Antibody Fv variants against the UPF0102 protein SALB1_2314

Target, SALB1_2314 from Gammaproteobacteria: MVVGRLSRLTVGRDAETRVDRAARRHGWKRVARNYTVRGGELDLVYRTADLLVVVEVRYRSRDDYGGAVASVTPRKQRRIVLATRHLLAAHPEYADLAVRFDVVGVDDSDDFNWIENAFHAE

Starting Fv: VH: QVQLQQSGPRLVRPSQTLSLTCAISGDSISTTKVFWSWIRQSPSRGLEWLGRTYYESKFSNYYAVSVKSRITVNPDTSRNQFTLQLNSVTPEDTALYYCARLSFEDPPSGAFDYWGQGTLVTVSS VL: QSALTQPASVSGSPGQSITISCTGTSSDVGWWGVFSWYQQHPDKAPKVLLYDASKRASGVSSRFSGSKSGNTASLTISGLQAEDQADYHCSSLERGGVVVFGGGTKLTVL

The predicted pose of the binder on its target:
Amino acid sequence: MVVGRLSRLTVGRDAETRVDRAARRHGWKRVARNYTVRGGELDLVYRTADLLVVVEVRYRSRDDYGGAVASVTPRKQRRIVLATRHLLAAHPEYADLAVRFDVVGVDDSDDFNWIENAFHAE
Amino acid sequence: QVQLQQSGPRLVRPSQTLSLTCAISGDSISTTKVFWSWIRQSPSRGLEWLGRTYYESKFSNYYAVSVKSRITVNPDTSRNQFTLQLNSVTPEDTALYYCARLSFEDPPSGAFDYWGQGTLVTVSS
Amino acid sequence: QSALTQPASVSGSPGQSITISCTGTSSDVGWWGVFSWYQQHPDKAPKVLLYDASKRASGVSSRFSGSKSGNTASLTISGLQAEDQADYHCSSLERGGVVVFGGGTKLTVL
């Protein structure tokens, strides 16, 4: 039971932390959190054996209309892709990894809506 | 206002080491998410990126494949400068050498926004 | 040899528009790249015009515009002026941190 609602900022940080915990439990190594460049930002980035997984976390209340993937607009996708290009340029150790973009919907419950390959770089 | 001032010898003999210095004013060599790079230009090859030093919690270096066996780029925090050392030079290393700054955060991000004045280095007997 | 191909020269008359292309020599070069364009007058260091393929650096005239499609970047100069006569260089900041430059394009304003 949730007693009172957390602020949007606090809930957003909590959502990212919950997603990060789940990813690290699956053995993913965190590469970055809140990676920021001019014109773009990455919420969470992980390395697996062969993948760089870029994870966009979308906090949604239960009364939100539409899905987590729909909330990542083409403009937001371009901003994520831009920041990913800069991350890859700054880190030669990731140069040969395939890149995957996931979207994770998080609400007030304990459930995740984890969509692998939610969009592609163009 | 960021300025890059180059210094170093203009004549180097074959097989010796080419050494150049780039002094930074208006910024710090330790500014995060900035490539501090060396670039050279010749009529036959045009502009050629050689390598960079980069600070993100610690300095790391990365070099172009064509020179990686011969090159070192060294940051110097106490003097706020960085150097190029290119070993075992041949006449094909004759070029106009530039140092340049590339920031990932400051516009124009991902581009070289400040350049040194250039140093023409001749490799000859 | 450059991993980016530019035309060696282009020309135009004052008031015209010209476009300079910059293409990776293989499909992998430039696809993930962050493209930039530089103007270089004789005896001067290059000066950045465009970054992230299409964004103008501070103080750059709106006559300069750019685009990217796949591994090809394009620079367009509209309303050519005599002072636009210069060398134009493209670059791509590649994944892995390598920077590649095109061979350069000499623009002549007739």

The site centres on a helical stretch of the target from L82 to A90 and the residues just beyond it, flanked by Y35 to R38 and by V99, A121 and E122. Numbering is sequential along each chain. Binder residues are marked heavy or light, and unmarked residues belong to the target. All structures and outcomes are computed rather than measured, with each swap judged from its predicted interface.

Trial 1 swaps G to E at light positions 33 and 96. In CDR-L1, light G33 grazes R85; in CDR-L3, light G96 shares a backbone hydrogen bond with L88. With both applied, predicted contact with the target weakens sharply. No reliable pose emerges. Either glycine may provide room or flexibility that glutamate cannot.

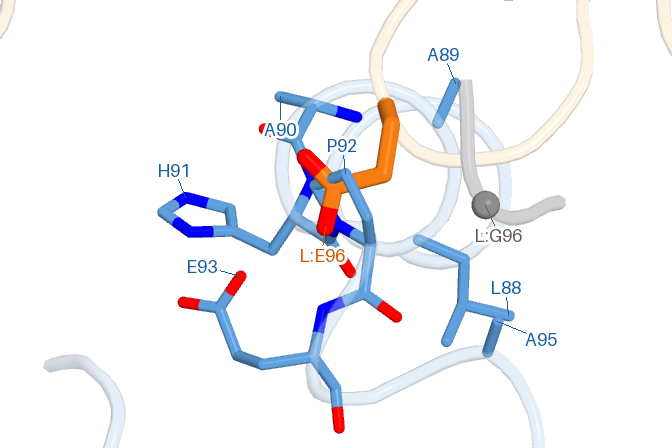
Light G96 (gray) to E (orange), overlaid on the parent pose, with target residues including L88, A89 and P92 in blue. Throughout, dashed lines are the polar contacts of just the one model drawn; the text follows the consensus of the predictions, so the two can differ.

Trial 2 swaps L to W at light position 93, which rests on A89. As a result, predicted affinity is neither gained nor lost. Tryptophan also rests on A89, and contacts gained elsewhere may be offset by those lost.

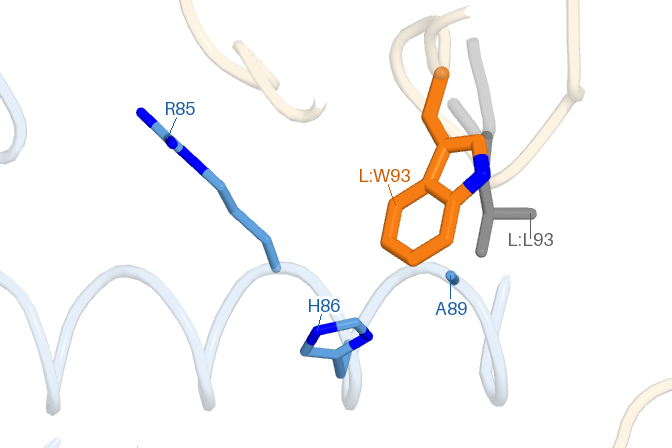
Light L93 to W, beside R85, H86 and A89.

Trial 3 swaps R to P at heavy position 52, which brushes A90 and P92, and S to K at heavy position 109, which brushes R38 and H86. Relative to the parent sequence, the pair seems to strongly disfavor the modelled complex. The Fv cannot be placed with confidence. Proline may distort CDR-H2, or lysine may repel R38.

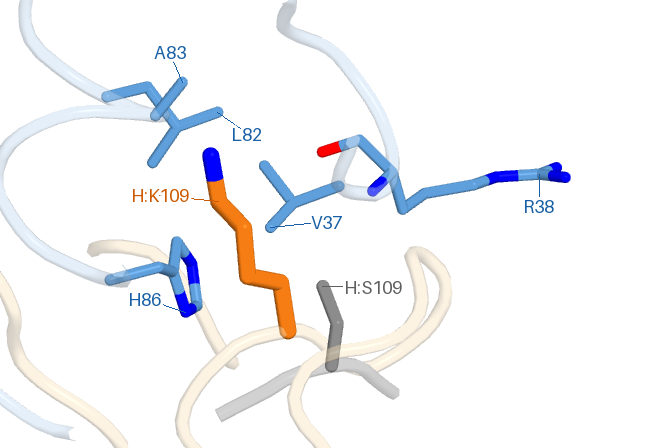
Heavy S109 to K, overlaid on the parent pose near R38, L82 and H86.

Trial 4 swaps E to L at heavy position 105 and S to L at heavy position 109, both in CDR-H3. The glutamate skims T36 and R38, the serine R38 and H86. Predicted binding holds. Heavy L105 meets V37 and bonds to the R38 backbone, and heavy L109 lies against H86. Losses elsewhere, including the bond from heavy K33 to T36, may cancel these gains.

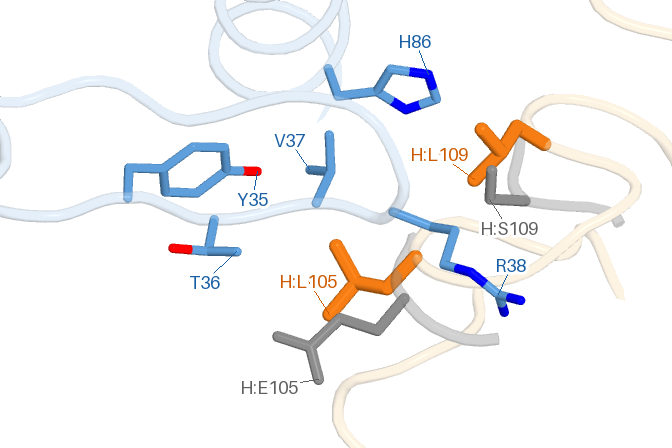
Heavy E105 and heavy S109 to L, with V37, R38 and H86.

Trial 5 swaps F to Y at heavy position 35, which sits on A90, and R to G at light position 95, which lies along L88 and hydrogen bonds to the backbones of A95 and L97. The target is expected to find this Fv a far looser partner. No dependable pose remains. Losing the arginine's bonds is a plausible cause, though the added hydroxyl could also interfere.

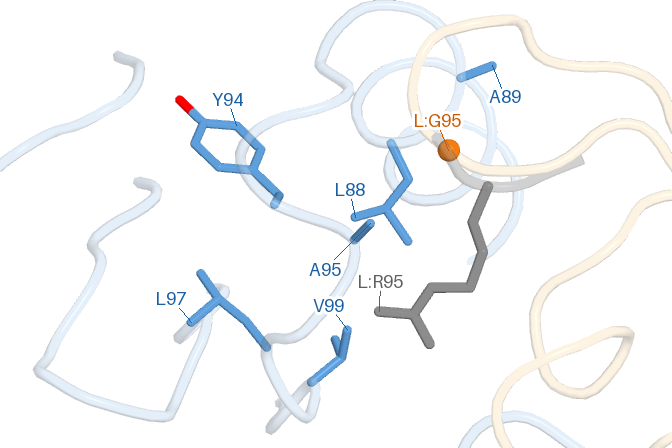
Light R95 to G, with L88, A95 and L97.

Trial 6 swaps E to R at heavy position 105, near T36 and R38, and V to I at light position 34, against R85 and H86. When these are applied, modelled contact should strengthen, and the variant replaces the start as the parent sequence. Isoleucine keeps both partners, perhaps filling the space better. Heavy R105 only grazes R38, but heavy F104 shifts from A89 and A90 to V37 and the R38 backbone, and heavy S109 settles against R38. This repositioning of CDR-H3 may contribute.

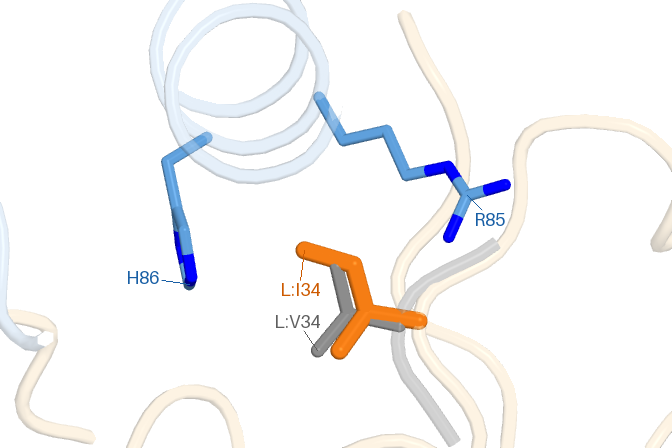
Light V34 to I, beside R85 and H86.

Trial 7 swaps S to G at heavy position 109, against R38, and W to Q at light position 32, which covers R85, L88, V99, F101 and A121. Predicted affinity is essentially unchanged as a result. Glycine just reaches H86, glutamine just reaches R85, and light R95 loses its bond to A95. The contacts do not explain this tolerance.

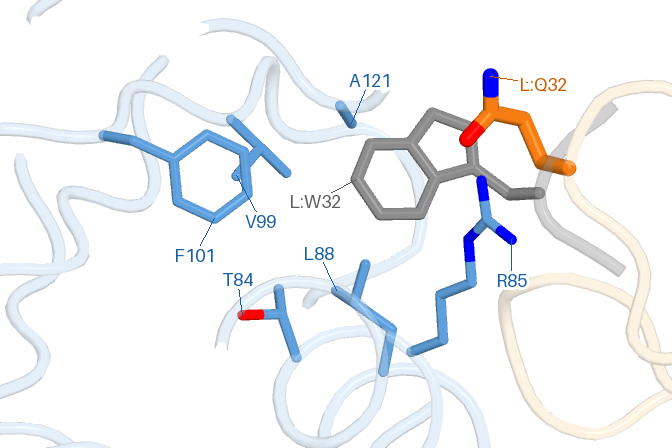
Light W32 to Q, with R85, L88, V99, F101 and A121.

Trial 8 swaps G to Q at light position 97, whose backbone hydrogen bonds to that of A89. Compared with the parent sequence, this is predicted to disfavor complex formation heavily. The pose becomes uncertain. This part of CDR-L3 probably needs the small size of glycine or the backbone angles it allows.

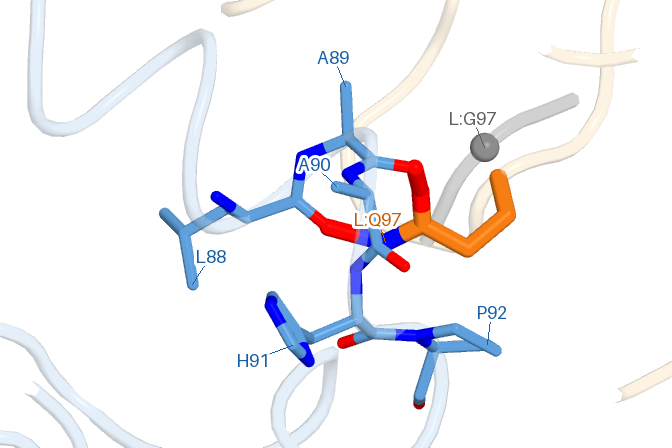
Light G97 to Q, with L88 through P92.

Trial 9 swaps R back to E at heavy position 105, where arginine hardly contacts R38. Computed binding worsens. Glutamate meets V37 and makes a backbone hydrogen bond to R38, while heavy F104 loses both partners and heavy S109 leaves R38. Arginine thus appears to help indirectly, perhaps through loop shape, since simple charge pairing with R38 would favor glutamate.

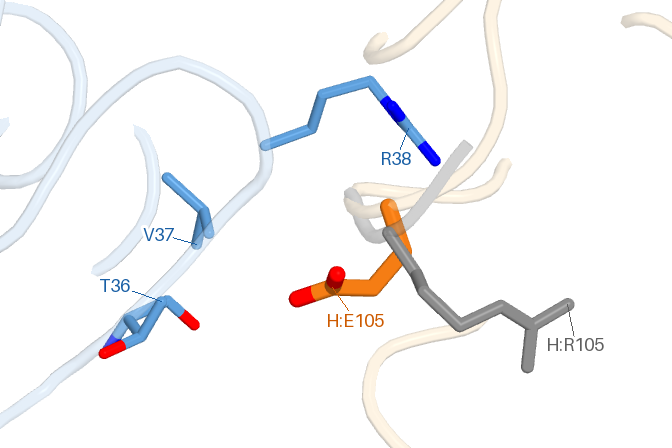
Heavy R105 to E, with T36, V37 and R38.

Trial 10 swaps K to S at heavy position 33, which leans on Y35, and S to L at heavy position 109, which leans on R38. With these built in, the Fv is predicted to be about as tight a partner. Serine makes only glancing contacts, leucine reaches L82, and heavy Y54 bonds to H86. CDR-H3 loses contacts with V37 and R38, suggesting an even trade.

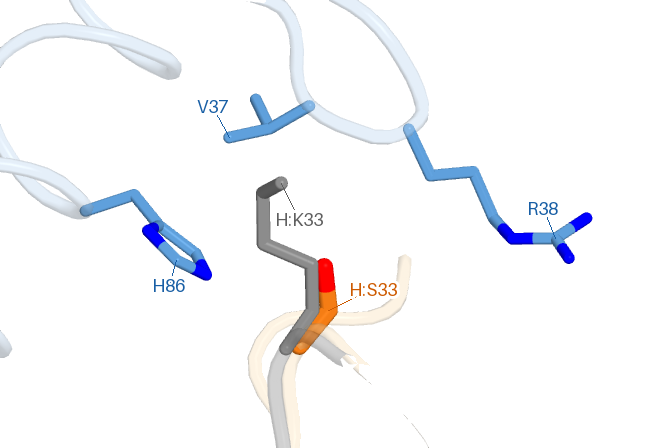
Heavy K33 to S near V37, R38 and H86, with the parent overlaid on the new pose.

Trial 11 swaps I to V at light position 34, against R85 and H86, and G to K at light position 96, bonded to the L88 backbone. When both are applied, contact is expected to weaken. Valine retains only R85. Lysine keeps the backbone bond, lies against P92 and A95, and forms a salt bridge with D96. Lost packing on H86 or strain from replacing glycine may outweigh these additions.

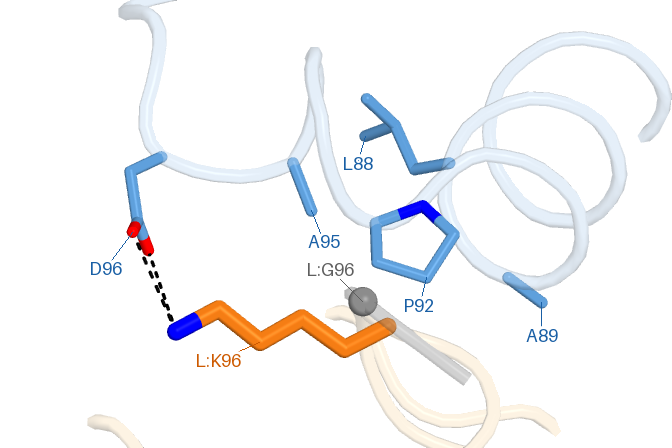
Light G96 to K, with L88, P92, A95 and D96.

Trial 12 swaps F to V at heavy position 104, which contacts V37 and H86 and bonds to the R38 backbone. As a result, much predicted affinity is lost. Valine engages only H86, through packing and a backbone hydrogen bond. Heavy E56 loses its bond to H91, and heavy S109 leaves R38. A short, branched side chain probably cannot bridge strand and helix.

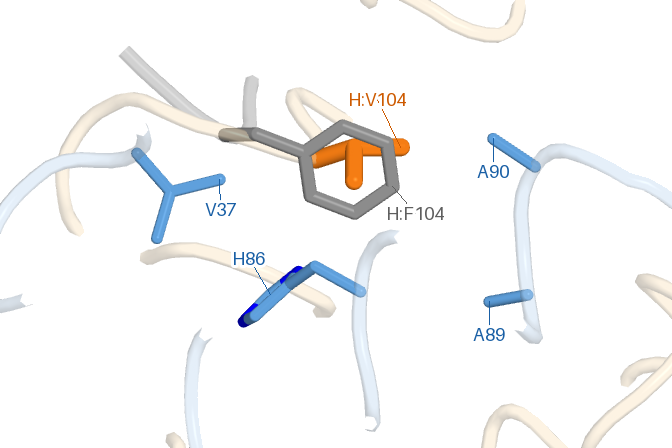
Heavy F104 to V, with V37, H86, A89 and A90.

Trial 13 swaps G to H at heavy position 110, a CDR-H3 residue in faint contact with H86. Relative to the parent sequence, the swap seems to greatly disfavor the computed complex. No trustworthy pose results, possibly because a ring does not fit this close to the helix.

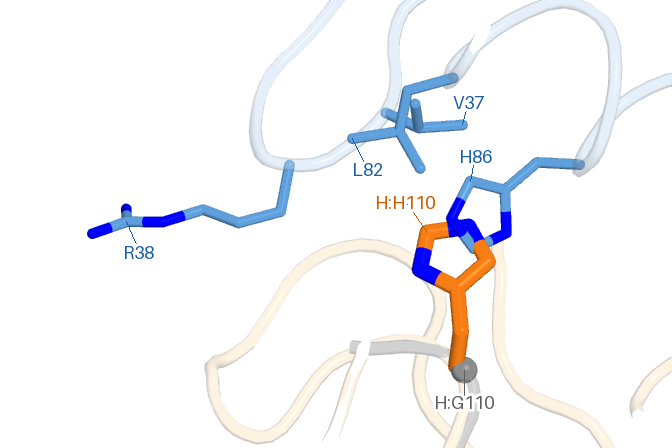
Heavy G110 to H, overlaid on the parent pose near R38, L82 and H86.

Trial 14 swaps F to L at heavy position 104, where phenylalanine links V37, R38 and H86. Modelled binding worsens, though less than with valine. Leucine rests on A90 instead, and the contacts of heavy E56 with H91 and heavy S109 with R38 again disappear. Hydrophobicity alone seems insufficient, so a flat ring may matter.

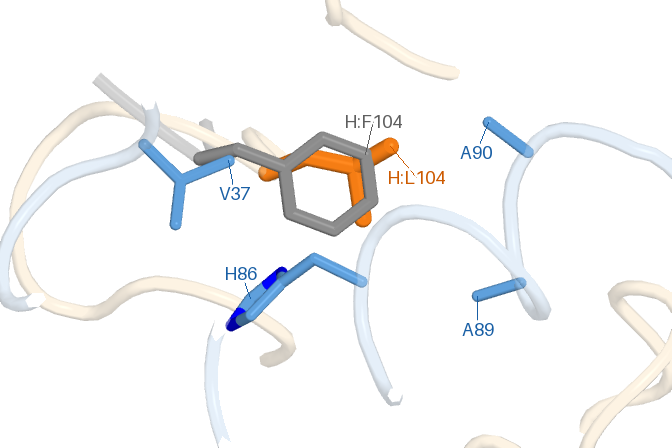
Heavy F104 to L, with V37, H86, A89 and A90.

Trial 15 swaps V to T at heavy position 34, which has no consistent target contact, and E to A at light position 94, which skims A89. The target is predicted to find this Fv a tighter partner, and it becomes the parent sequence. Neither new residue adds a contact. Light W31 gains a backbone hydrogen bond to R85 and reaches A121, while light G97 loses its bond to A89. The benefit is probably indirect and could come from either swap.

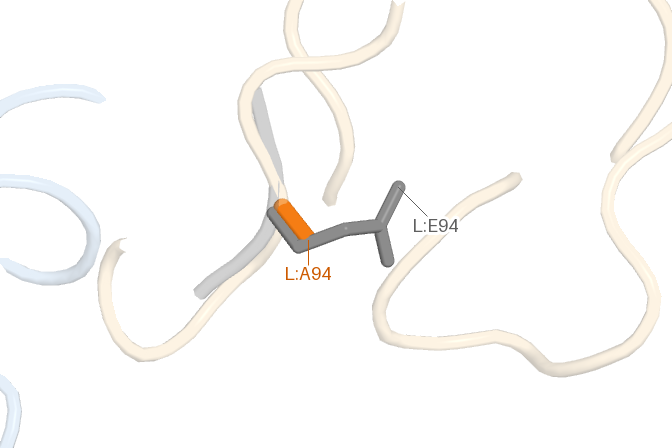
Light E94 to A, with no target residue near enough to draw.

Trial 16 swaps F to K at heavy position 104, which touches V37, R38 and H86, and W to Y at light position 32, which covers T84, R85, L88 and V99. With both applied, predicted contact weakens greatly. Lysine merely grazes R38. Tyrosine keeps R85 and L88 and adds a backbone bond to R85, but light W31 loses contacts with R85, A121 and E122. Trading a ring for a positive charge near R38 is a likely cause, although the tyrosine may share the blame.

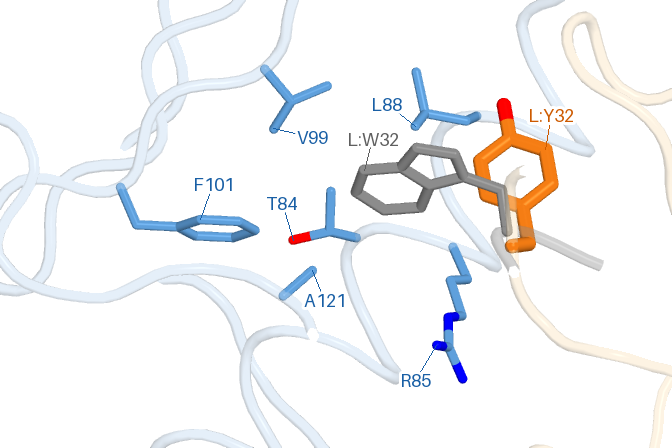
Light W32 to Y, with T84, R85, L88 and V99.

Trial 17 swaps F to H at heavy position 104, set against V37 and H86 and bonded to the R38 backbone. As a result, predicted affinity is gained, and the swap is kept. Histidine gives up V37 but retains the R38 bond, and it both lies against H86 and hydrogen bonds to it. Light D52 gains contact with L82, while heavy K33 loses its bond to T36. Histidine likely suits the spot by combining a flat ring with a polar group.

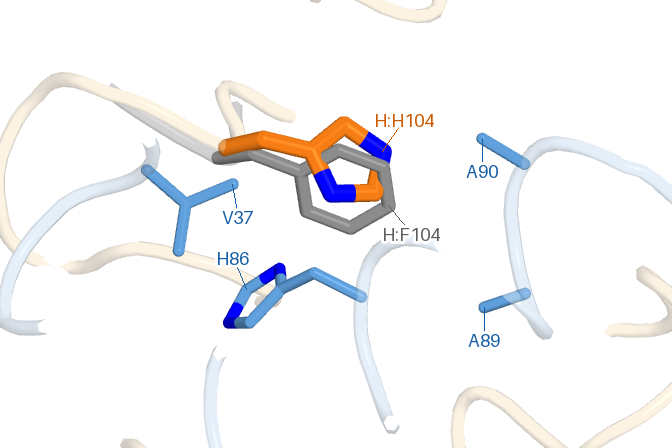
Heavy F104 to H, with V37, H86, A89 and A90.

The best design carries heavy T34, heavy H104, heavy R105, light I34 and light A94. Its interface is confidently modelled, and its predicted binding is far better than that of the start.

Final Fv: VH: QVQLQQSGPRLVRPSQTLSLTCAISGDSISTTKTFWSWIRQSPSRGLEWLGRTYYESKFSNYYAVSVKSRITVNPDTSRNQFTLQLNSVTPEDTALYYCARLSHRDPPSGAFDYWGQGTLVTVSS VL: QSALTQPASVSGSPGQSITISCTGTSSDVGWWGIFSWYQQHPDKAPKVLLYDASKRASGVSSRFSGSKSGNTASLTISGLQAEDQADYHCSSLARGGVVVFGGGTKLTVL

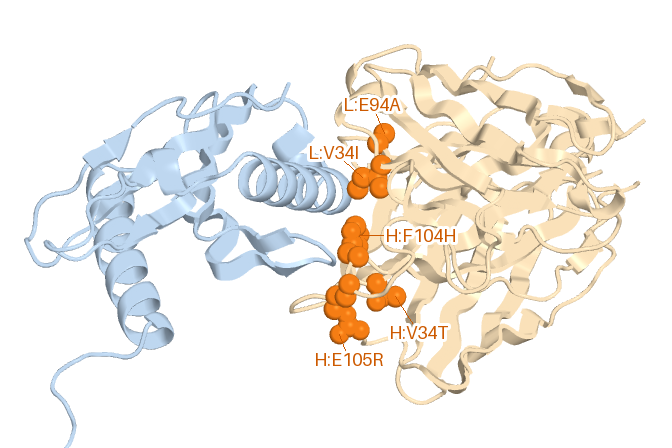
The final complex, with the target pale blue, the binder pale orange and side chains that differ from the start as orange spheres.

The predictions favor a binder that covers the target helix while holding the neighbouring R38 backbone. Heavy position 104 links the two and does best with a flat ring, especially histidine, which can bond to H86. Beside it, heavy position 105 prefers arginine to glutamate. Aromatic heavy F35, heavy Y54 and heavy Y62 cover A90 and P92, and heavy E56 bonds to H91.

On the light side, the favored design sets hydrophobic light W31, light W32 and light I34 around R85, with light R95 and light G96 at L88. Light position 93 accepts leucine or tryptophan over A89, and light position 32 tolerates glutamine in the one pairing tried.

The predictions argue against aliphatic residues at heavy position 104 and bulky replacements for light G97 or heavy G110. Less certainly, since these come from paired swaps, they discourage charges at light positions 33 and 96, lysine at heavy positions 104 and 109, proline at heavy position 52, and removal of light R95.